# Fitting a minibinder to a fungal CFEM domain

How can a small protein hold on to a surface where acidic, polar and greasy side chains lie close together? Covering nonpolar groups is favorable, but charged and polar groups give up their water only at a cost. That is the problem posed by a largely helical site on the target, a CFEM domain-containing protein from Dothideomycetes.

Target sequence: MKSFAILAVVGVALAQDAGSLPQCGQTCVNNMIAIAQSSFGCSSGDVACYCSNQDFGYGVRDCAREACGSDAVAAQVISYGATYCAGE

Starting minibinder, 65 residues: QSPALIFLKGLYRLLEKKGMYKEAKEVKQLIEYLENNPGQLEVKNMSSEAQMHYFKFKIIYRRLQ

Predicted structure:
């Protein structure tokens, strides 16, 4: 009984990436990447380019809020977007 | 016709008058989606393609303000 919380934490200790987001969040991020490529002129995989345009971050935030239907999920997706651009 | 469609069609004409034809084409794609899906205004229920047109419209409108 005493190790219940520790075992639960160990059992969910997986690295997070876009694949760990709810589907609505994955869609938001992927769509903004596609928009960055088609509308901002960014090359595929050029994360610095995606993040240099503030419409990318605004788009992820707005999509998360409008498409995910939950403030908690939206916050998760927005936090992912902030981490995605953190080294840029 | 819905107020959203009236607004978007006005925006389409404005963009064409300004010579912003790429942006006008993006707004036209959203207009066509809404005409083919009357009453479908909830973003969470849109297909991924429809959401892309919607968010391109939001970027265009934000830049005009």
């Amino acid at each position: 009984m005493k190790s219940f919380a520790i075992l639960a934490v160990v059992g969910v200790a997986l690295a997070q990436d876009a694949g760990s987001l709810p589907q609505c969040g994955q869609t938001c991020v992927n769509n903004m990447i596609a928009i960055a490529q088609s509308s901002f002129g960014c090359s595929s995989g050029d994360v610095a380019c995606y993040c240099s345009n503030q419409d990318f971050g605004y788009g992820v935030r707005d999509c998360a809020r409008e498409a995910c239907g939950s403030d908690a999920v939206a916050a998760q997706v927005i936090s992912y977007g902030a981490t995605y651009c953190a080294g840029e | 016709q819905s107020p959203a469609l009236i607004f978007l069609k006005g925006l389409y004409r404005l963009l064409e008058k300004k010579g912003m034809y790429k942006e006008a084409k993006e707004v036209k794609q959203l207009i066509e989606y809404l005409e083919n899906n009357p009453g479908q205004l909830e973003v969470k229920n849109m297909s991924s393609e429809a959401q892309m047109h919607y968010f391109k419209f939001k970027i265009i409108y934000r830049r005009l303000q």

All structures and binding outcomes here are computed predictions, and none has been checked by experiment. Each round makes one mutation in the baseline, the best binder so far, and only an improvement is carried forward.

## The binder's helices and connecting loop

Does predicted binding get better or worse with Arg62 to Val, in helix 3? Worse, most likely. A long, positive side chain becomes short and nonpolar, but neither design can be placed reliably on the target, so no particular contact can be blamed.

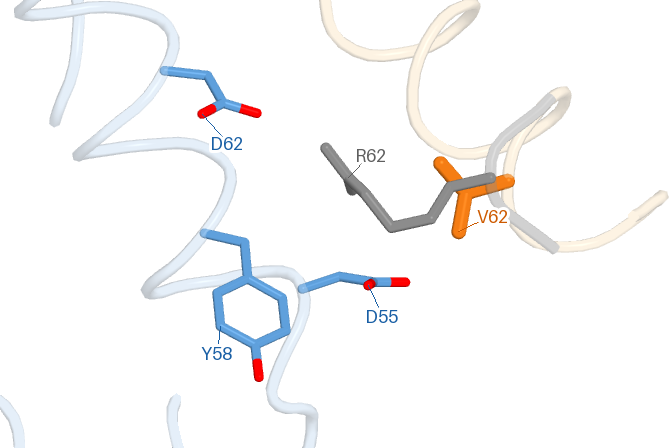
Binder Arg62 to Val, with the old side chain in gray, the new in orange, and target Asp55, Tyr58 and Asp62 in blue. The close-ups each come from a single predicted structure, whose polar contacts are dashed; the text goes by what most predictions agree on, which may be fewer bonds.

Would Tyr54 to His, also in helix 3, leave the modelled binding any different? Yes, weaker. Histidine offers a smaller, more polar ring, though without a dependable binding position the cause stays open.

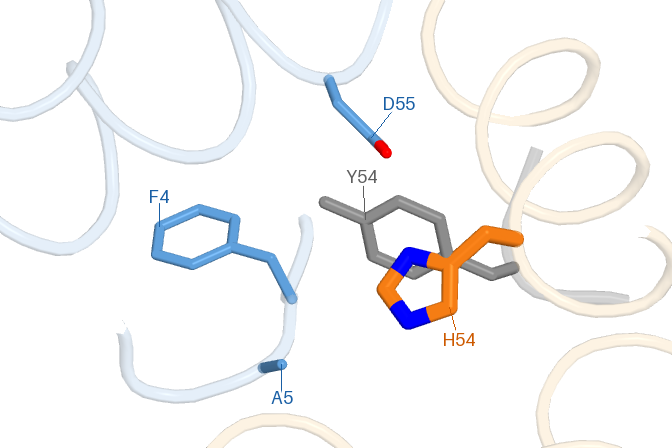
Tyr54 to His, with the old binder overlaid on the new pose and target Phe4, Ala5 and Asp55 shown.

Is the Leu14 to Ile variant predicted to be a stronger or weaker binder than the baseline? Neither, about on par. This helix 1 mutation exchanges similar greasy side chains, and the binder's placement remains uncertain.

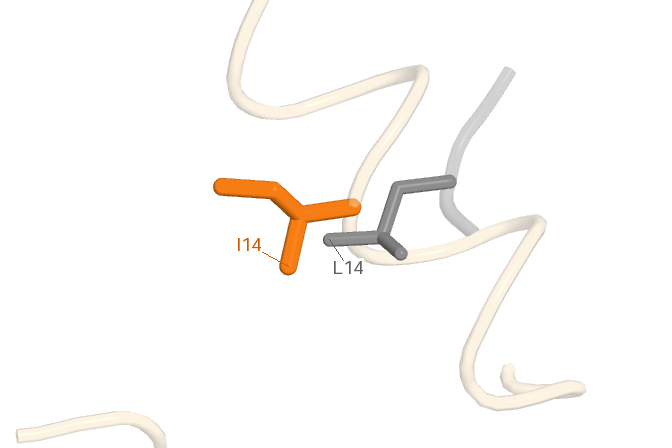
Leu14 to Ile, with no target residue near enough to draw.

Which way does computed affinity move with Phe55 to Ile, in helix 3? Downward. A flat aromatic ring gives way to a smaller, branched side chain, but neither complex is defined well enough to show what is lost.

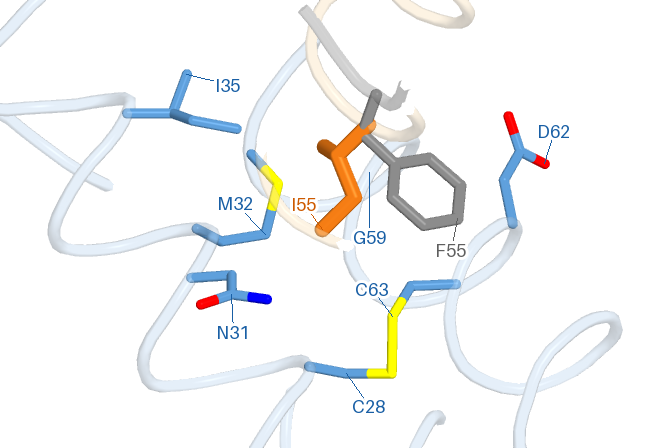
Phe55 to Ile, with target residues including Met32, Ile35, Asp62 and Cys63.

Is binding expected to get better or worse with Lys22 to Tyr, in helix 2? Most likely neither. Trading a positive charge for a ring here leaves the binder without a settled position.

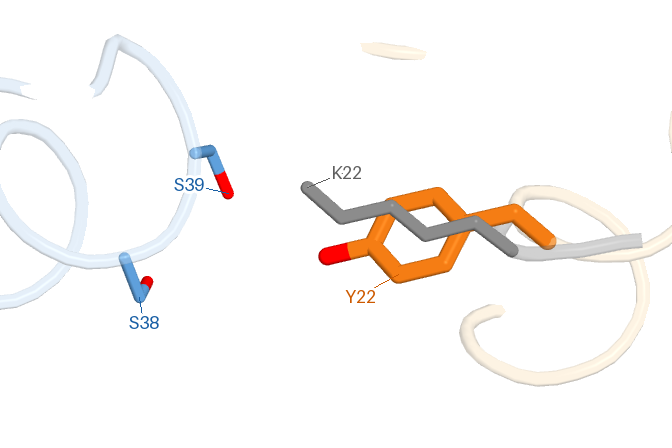
Lys22 to Tyr, with target Ser38 and Ser39.

Would Val43 to Gly, in the loop before helix 3, alter predicted binding? Yes, it weakens. Glycine removes the side chain and may loosen the loop, but there are no trustworthy contacts to confirm a cause.

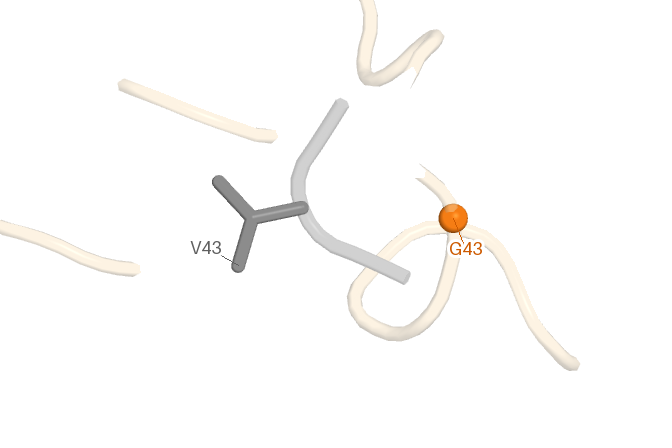
Val43 to Gly, with the old binder overlaid on the new pose and no target residue within drawing range.

Does Arg63 to Lys, late in helix 3, make a stronger or weaker binder in the model? Weaker, so the starting design is still the baseline. The charge is preserved, which hints that arginine's reach or hydrogen bonding matters, although both placements are doubtful.

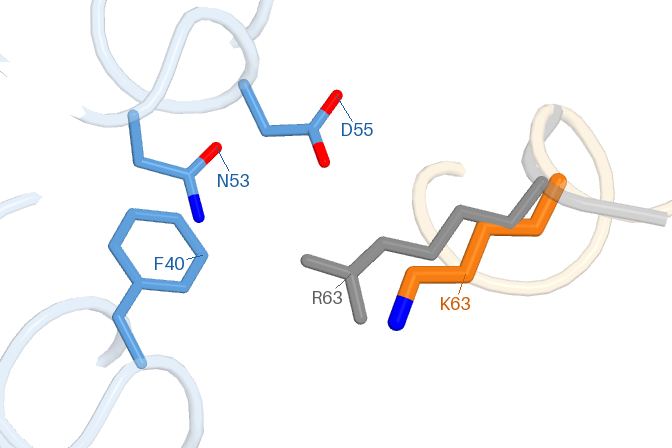
Arg63 to Lys, with target Phe40, Asn53 and Asp55.

In which direction does predicted affinity move with Ser48 to Ala, early in helix 3? Upward, and this variant becomes the baseline. The binder now takes a well-defined position, with the backbone of its Ala48 hydrogen bonding to target Asn31. Serine has the same backbone groups, so the benefit is probably indirect: alanine favors a helix and may steady this end of it.

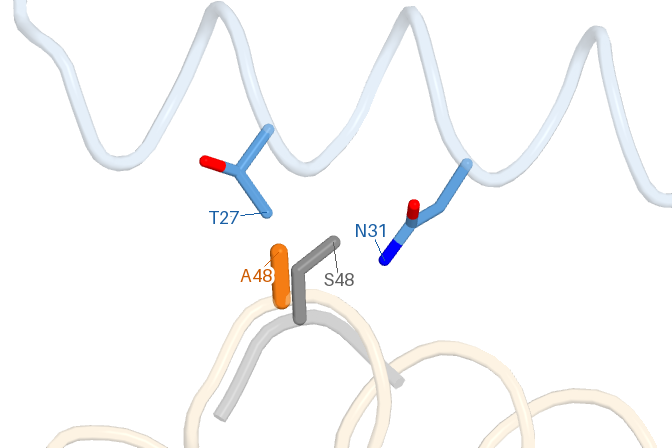
Ser48 to Ala, with target Thr27 and Asn31.

## The surface around target Cys63 and Glu66

Does modelled binding improve or worsen with Gln51 to Tyr, in helix 3? It most likely worsens, and by a lot. The glutamine only grazes target Thr27, Asn31, Cys63 and Ala67, yet with tyrosine the binder loses its clear placement. There may be too little room for a bulky, rigid ring.

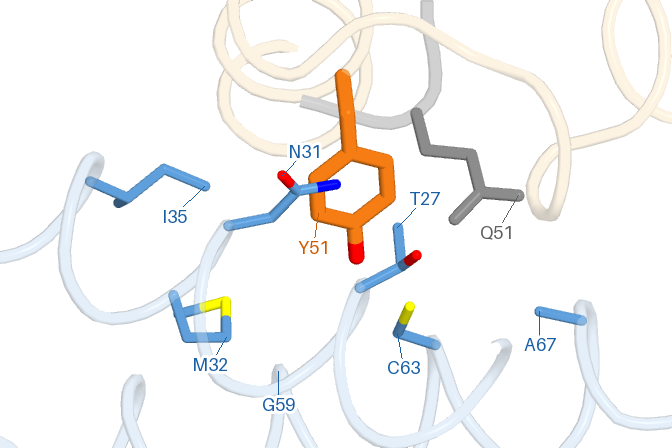
Gln51 to Tyr, with target residues including Thr27, Asn31, Cys63 and Ala67.

Would the Phe55 to Val variant be expected to bind any differently from the baseline? Yes, far more weakly. The binder's ring lies against target Asp62, Cys63 and Glu66, whereas valine yields no reliable complex. Like isoleucine earlier, it probably cannot cover the same surface.

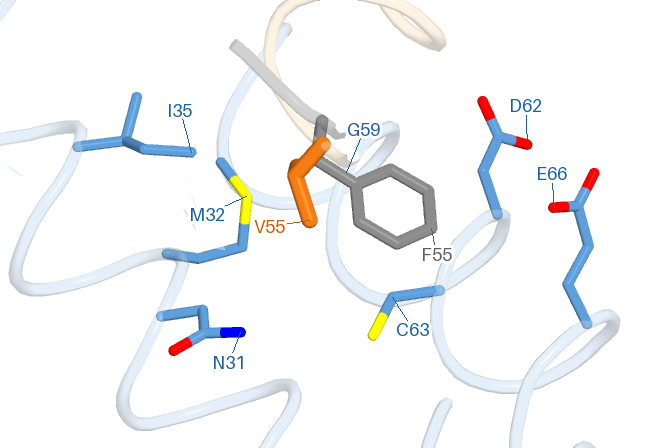
Phe55 to Val, with target residues including Asp62, Cys63 and Glu66.

Is Val43 to Ser predicted to give a stronger or weaker binder? Much weaker. This loop valine rests on target Glu66 and Ala67, and with serine the docking becomes uncertain. Together with the glycine result, this suggests a need for nonpolar bulk here.

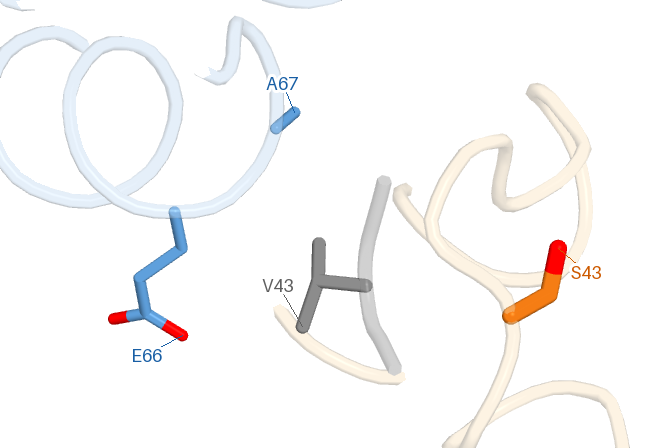
Val43 to Ser, overlaid on the earlier design's pose, with target Glu66 and Ala67.

Where does computed affinity go with Tyr54 to Val? Sharply downward. The tyrosine hydrogen bonds to target Glu66, and the valine variant finds no convincing position. Valine lacks both length and a hydroxyl, and the earlier histidine may likewise have been too short.

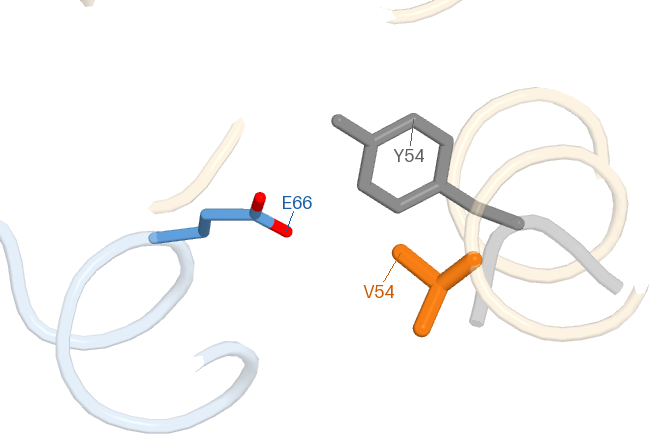
Tyr54 to Val, with target Glu66.

## The loop and the faces of helix 3

Does predicted binding get better or worse with Leu41 to Ser, in the loop? Much better, most likely, and Ser41 joins Ala48 in the baseline. Neither residue at position 41 makes lasting contact with the target, and binder Lys58 even loses its salt bridge to target Asp62. The contacts do not explain the gain, though a small polar residue may suit the loop's shape or exposure to water.

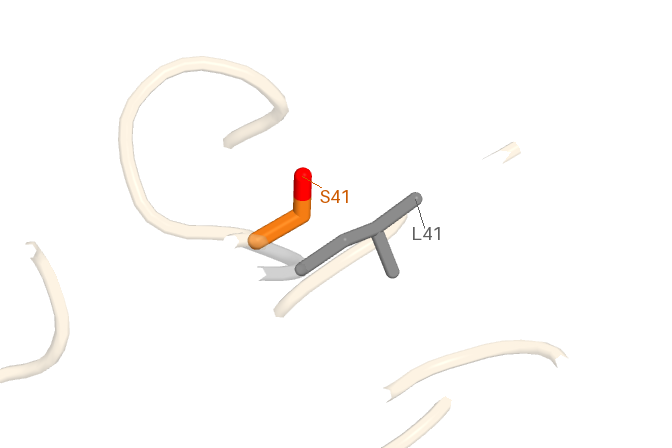
Leu41 to Ser, with no target residue close enough to show.

Would Phe57 to Leu, in helix 3, change the modelled binding? No, essentially not, and Phe57 stays. Neither side chain engages the target consistently, which may be why this ring is dispensable while that of nearby binder Phe55 is not.

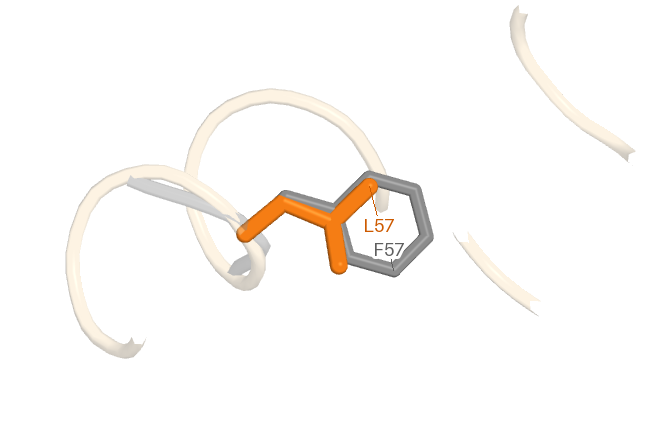
Phe57 to Leu, with no target residue in drawing range.

Is the Arg62 to Tyr variant expected to bind more strongly or more weakly than the baseline? More weakly. The arginine forms salt bridges with target Asp55 and Asp62 and leans on target Tyr58, despite the like charge of target Arg61 nearby. Tyrosine manages only a hydrogen bond to Asp62. Binder Ile59 gains contact with target Met32, but this apparently cannot make up for the lost charge pairing, which may also explain the earlier valine result.

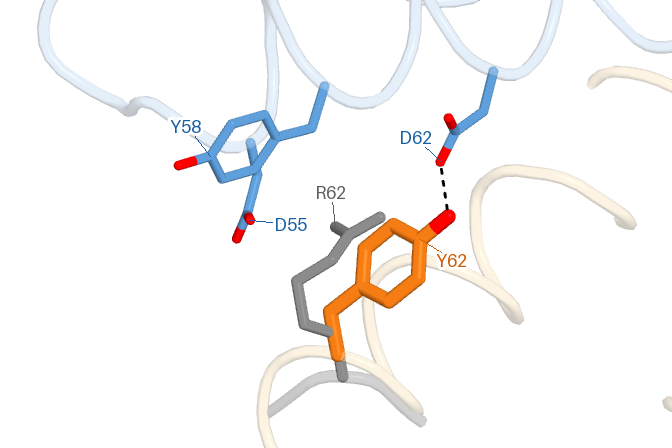
Arg62 to Tyr, with target Asp55, Tyr58 and Asp62.

Which way does predicted affinity move with Phe55 to Tyr? Nowhere much, so Phe55 is retained. Tyrosine keeps the packing against target Asp62, Cys63 and Glu66 and adds a hydrogen bond to Glu66. The ring seems to be what counts, while the new bond may only repay the cost of taking the hydroxyl out of water.

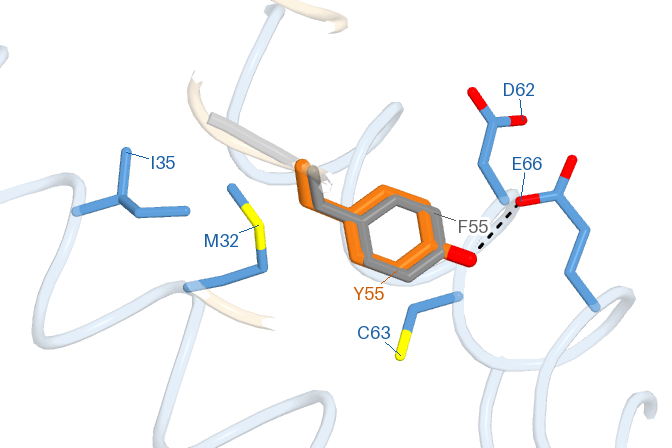
Phe55 to Tyr, with target Met32, Ile35, Asp62, Cys63 and Glu66.

Does computed binding improve or worsen with Tyr54 to Ser? Most likely it gets far worse. In this baseline the tyrosine merely brushes target Glu66, yet serine leaves the binder with no dependable placement. So light a contact hardly explains the loss. With histidine and valine also faring poorly, the large ring may help support the binder's own structure.

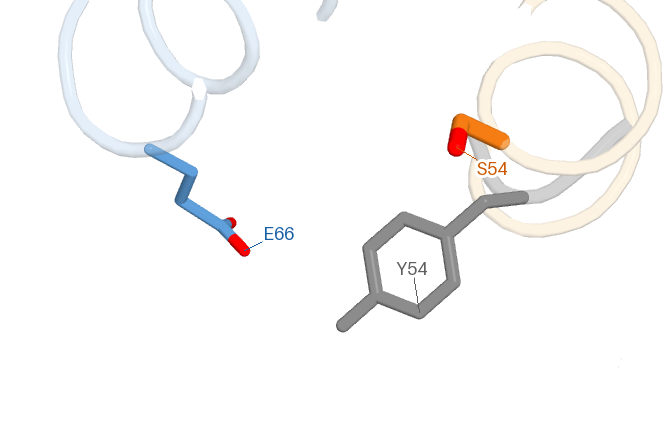
Tyr54 to Ser, overlaid on the earlier design's pose, with target Glu66.

## The surface around target Ile35 and Phe40

Would Met52 to Tyr, in helix 3, leave predicted binding any different? Yes, stronger, and the mutation enters the baseline. Methionine sits against target Asn31 and Ile35. Tyrosine keeps those contacts, extends to target Ala34 and hydrogen bonds to target Ser38. A broad ring with a polar tip seems well matched to this mixed patch.

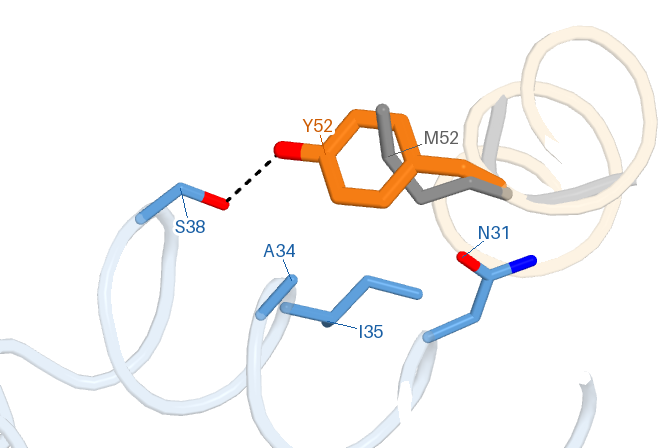
Met52 to Tyr, with target Asn31, Ala34, Ile35 and Ser38.

Is the Ile59 to Arg variant a stronger or weaker binder in the model? Far weaker, so Ile59 stays. This helix 3 isoleucine nestles against target Phe40 and Asp55, and with arginine the complex is no longer well defined. Although the aspartate could attract a positive charge, a long, charged side chain probably disrupts the close packing.

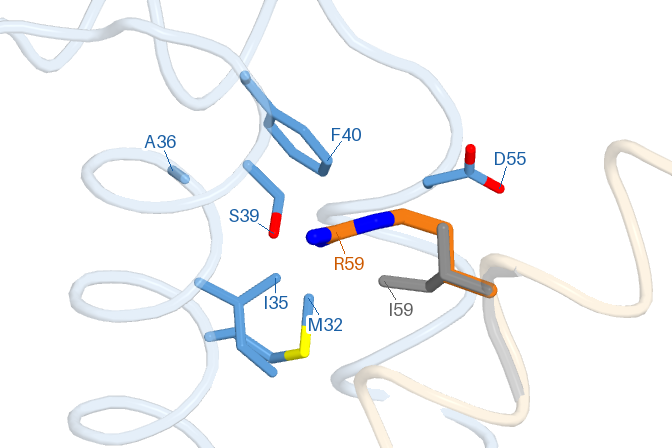
Ile59 to Arg, overlaid on the earlier design's pose, with target residues including Met32, Phe40 and Asp55.

## The interface as a whole

The best design carries Leu41 to Ser, Ser48 to Ala and Met52 to Tyr. It has a confidently modelled interface and is predicted to bind far better than the start.

Final sequence: QSPALIFLKGLYRLLEKKGMYKEAKEVKQLIEYLENNPGQSEVKNMSAEAQYHYFKFKIIYRRLQ

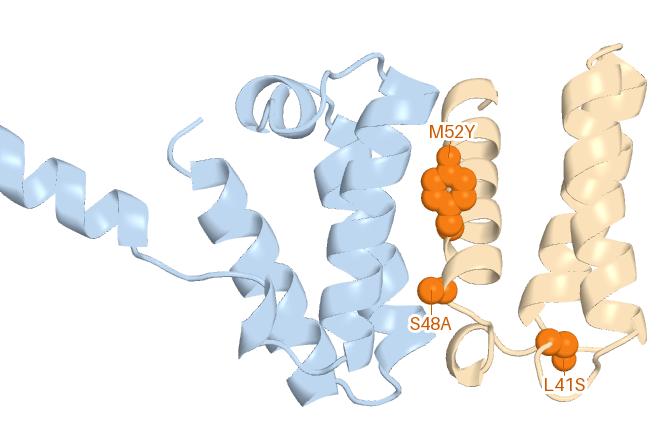
The final complex, with the target in pale blue, the binder in pale orange and the side chains that differ from the start as orange spheres.

The predictions favor an interface carried by the binder's helix 3. It begins with small, helix-forming Ala48 beside target Asn31. Aromatic residues follow: Tyr52 against target Ile35 and Ser38, Tyr54 toward target Glu66, and Phe or Tyr at 55 over target Asp62, Cys63 and Glu66. Nonpolar Ile59 meets target Phe40. Positive side chains then answer the target's acids, with binder Lys58 pairing with Glu66, Arg62 with Asp55 and Asp62, and Arg63 with Asp55. In the binder's loop, the models favor valine at 43 for packing and serine over leucine at 41.

The predictions argue against shrinking binder positions 43, 54 or 55, putting a bulky ring at 51, or replacing the arginines at 62 and 63. They also disfavor arginine at 59, where a nonpolar fit appears to matter more than the acid next door.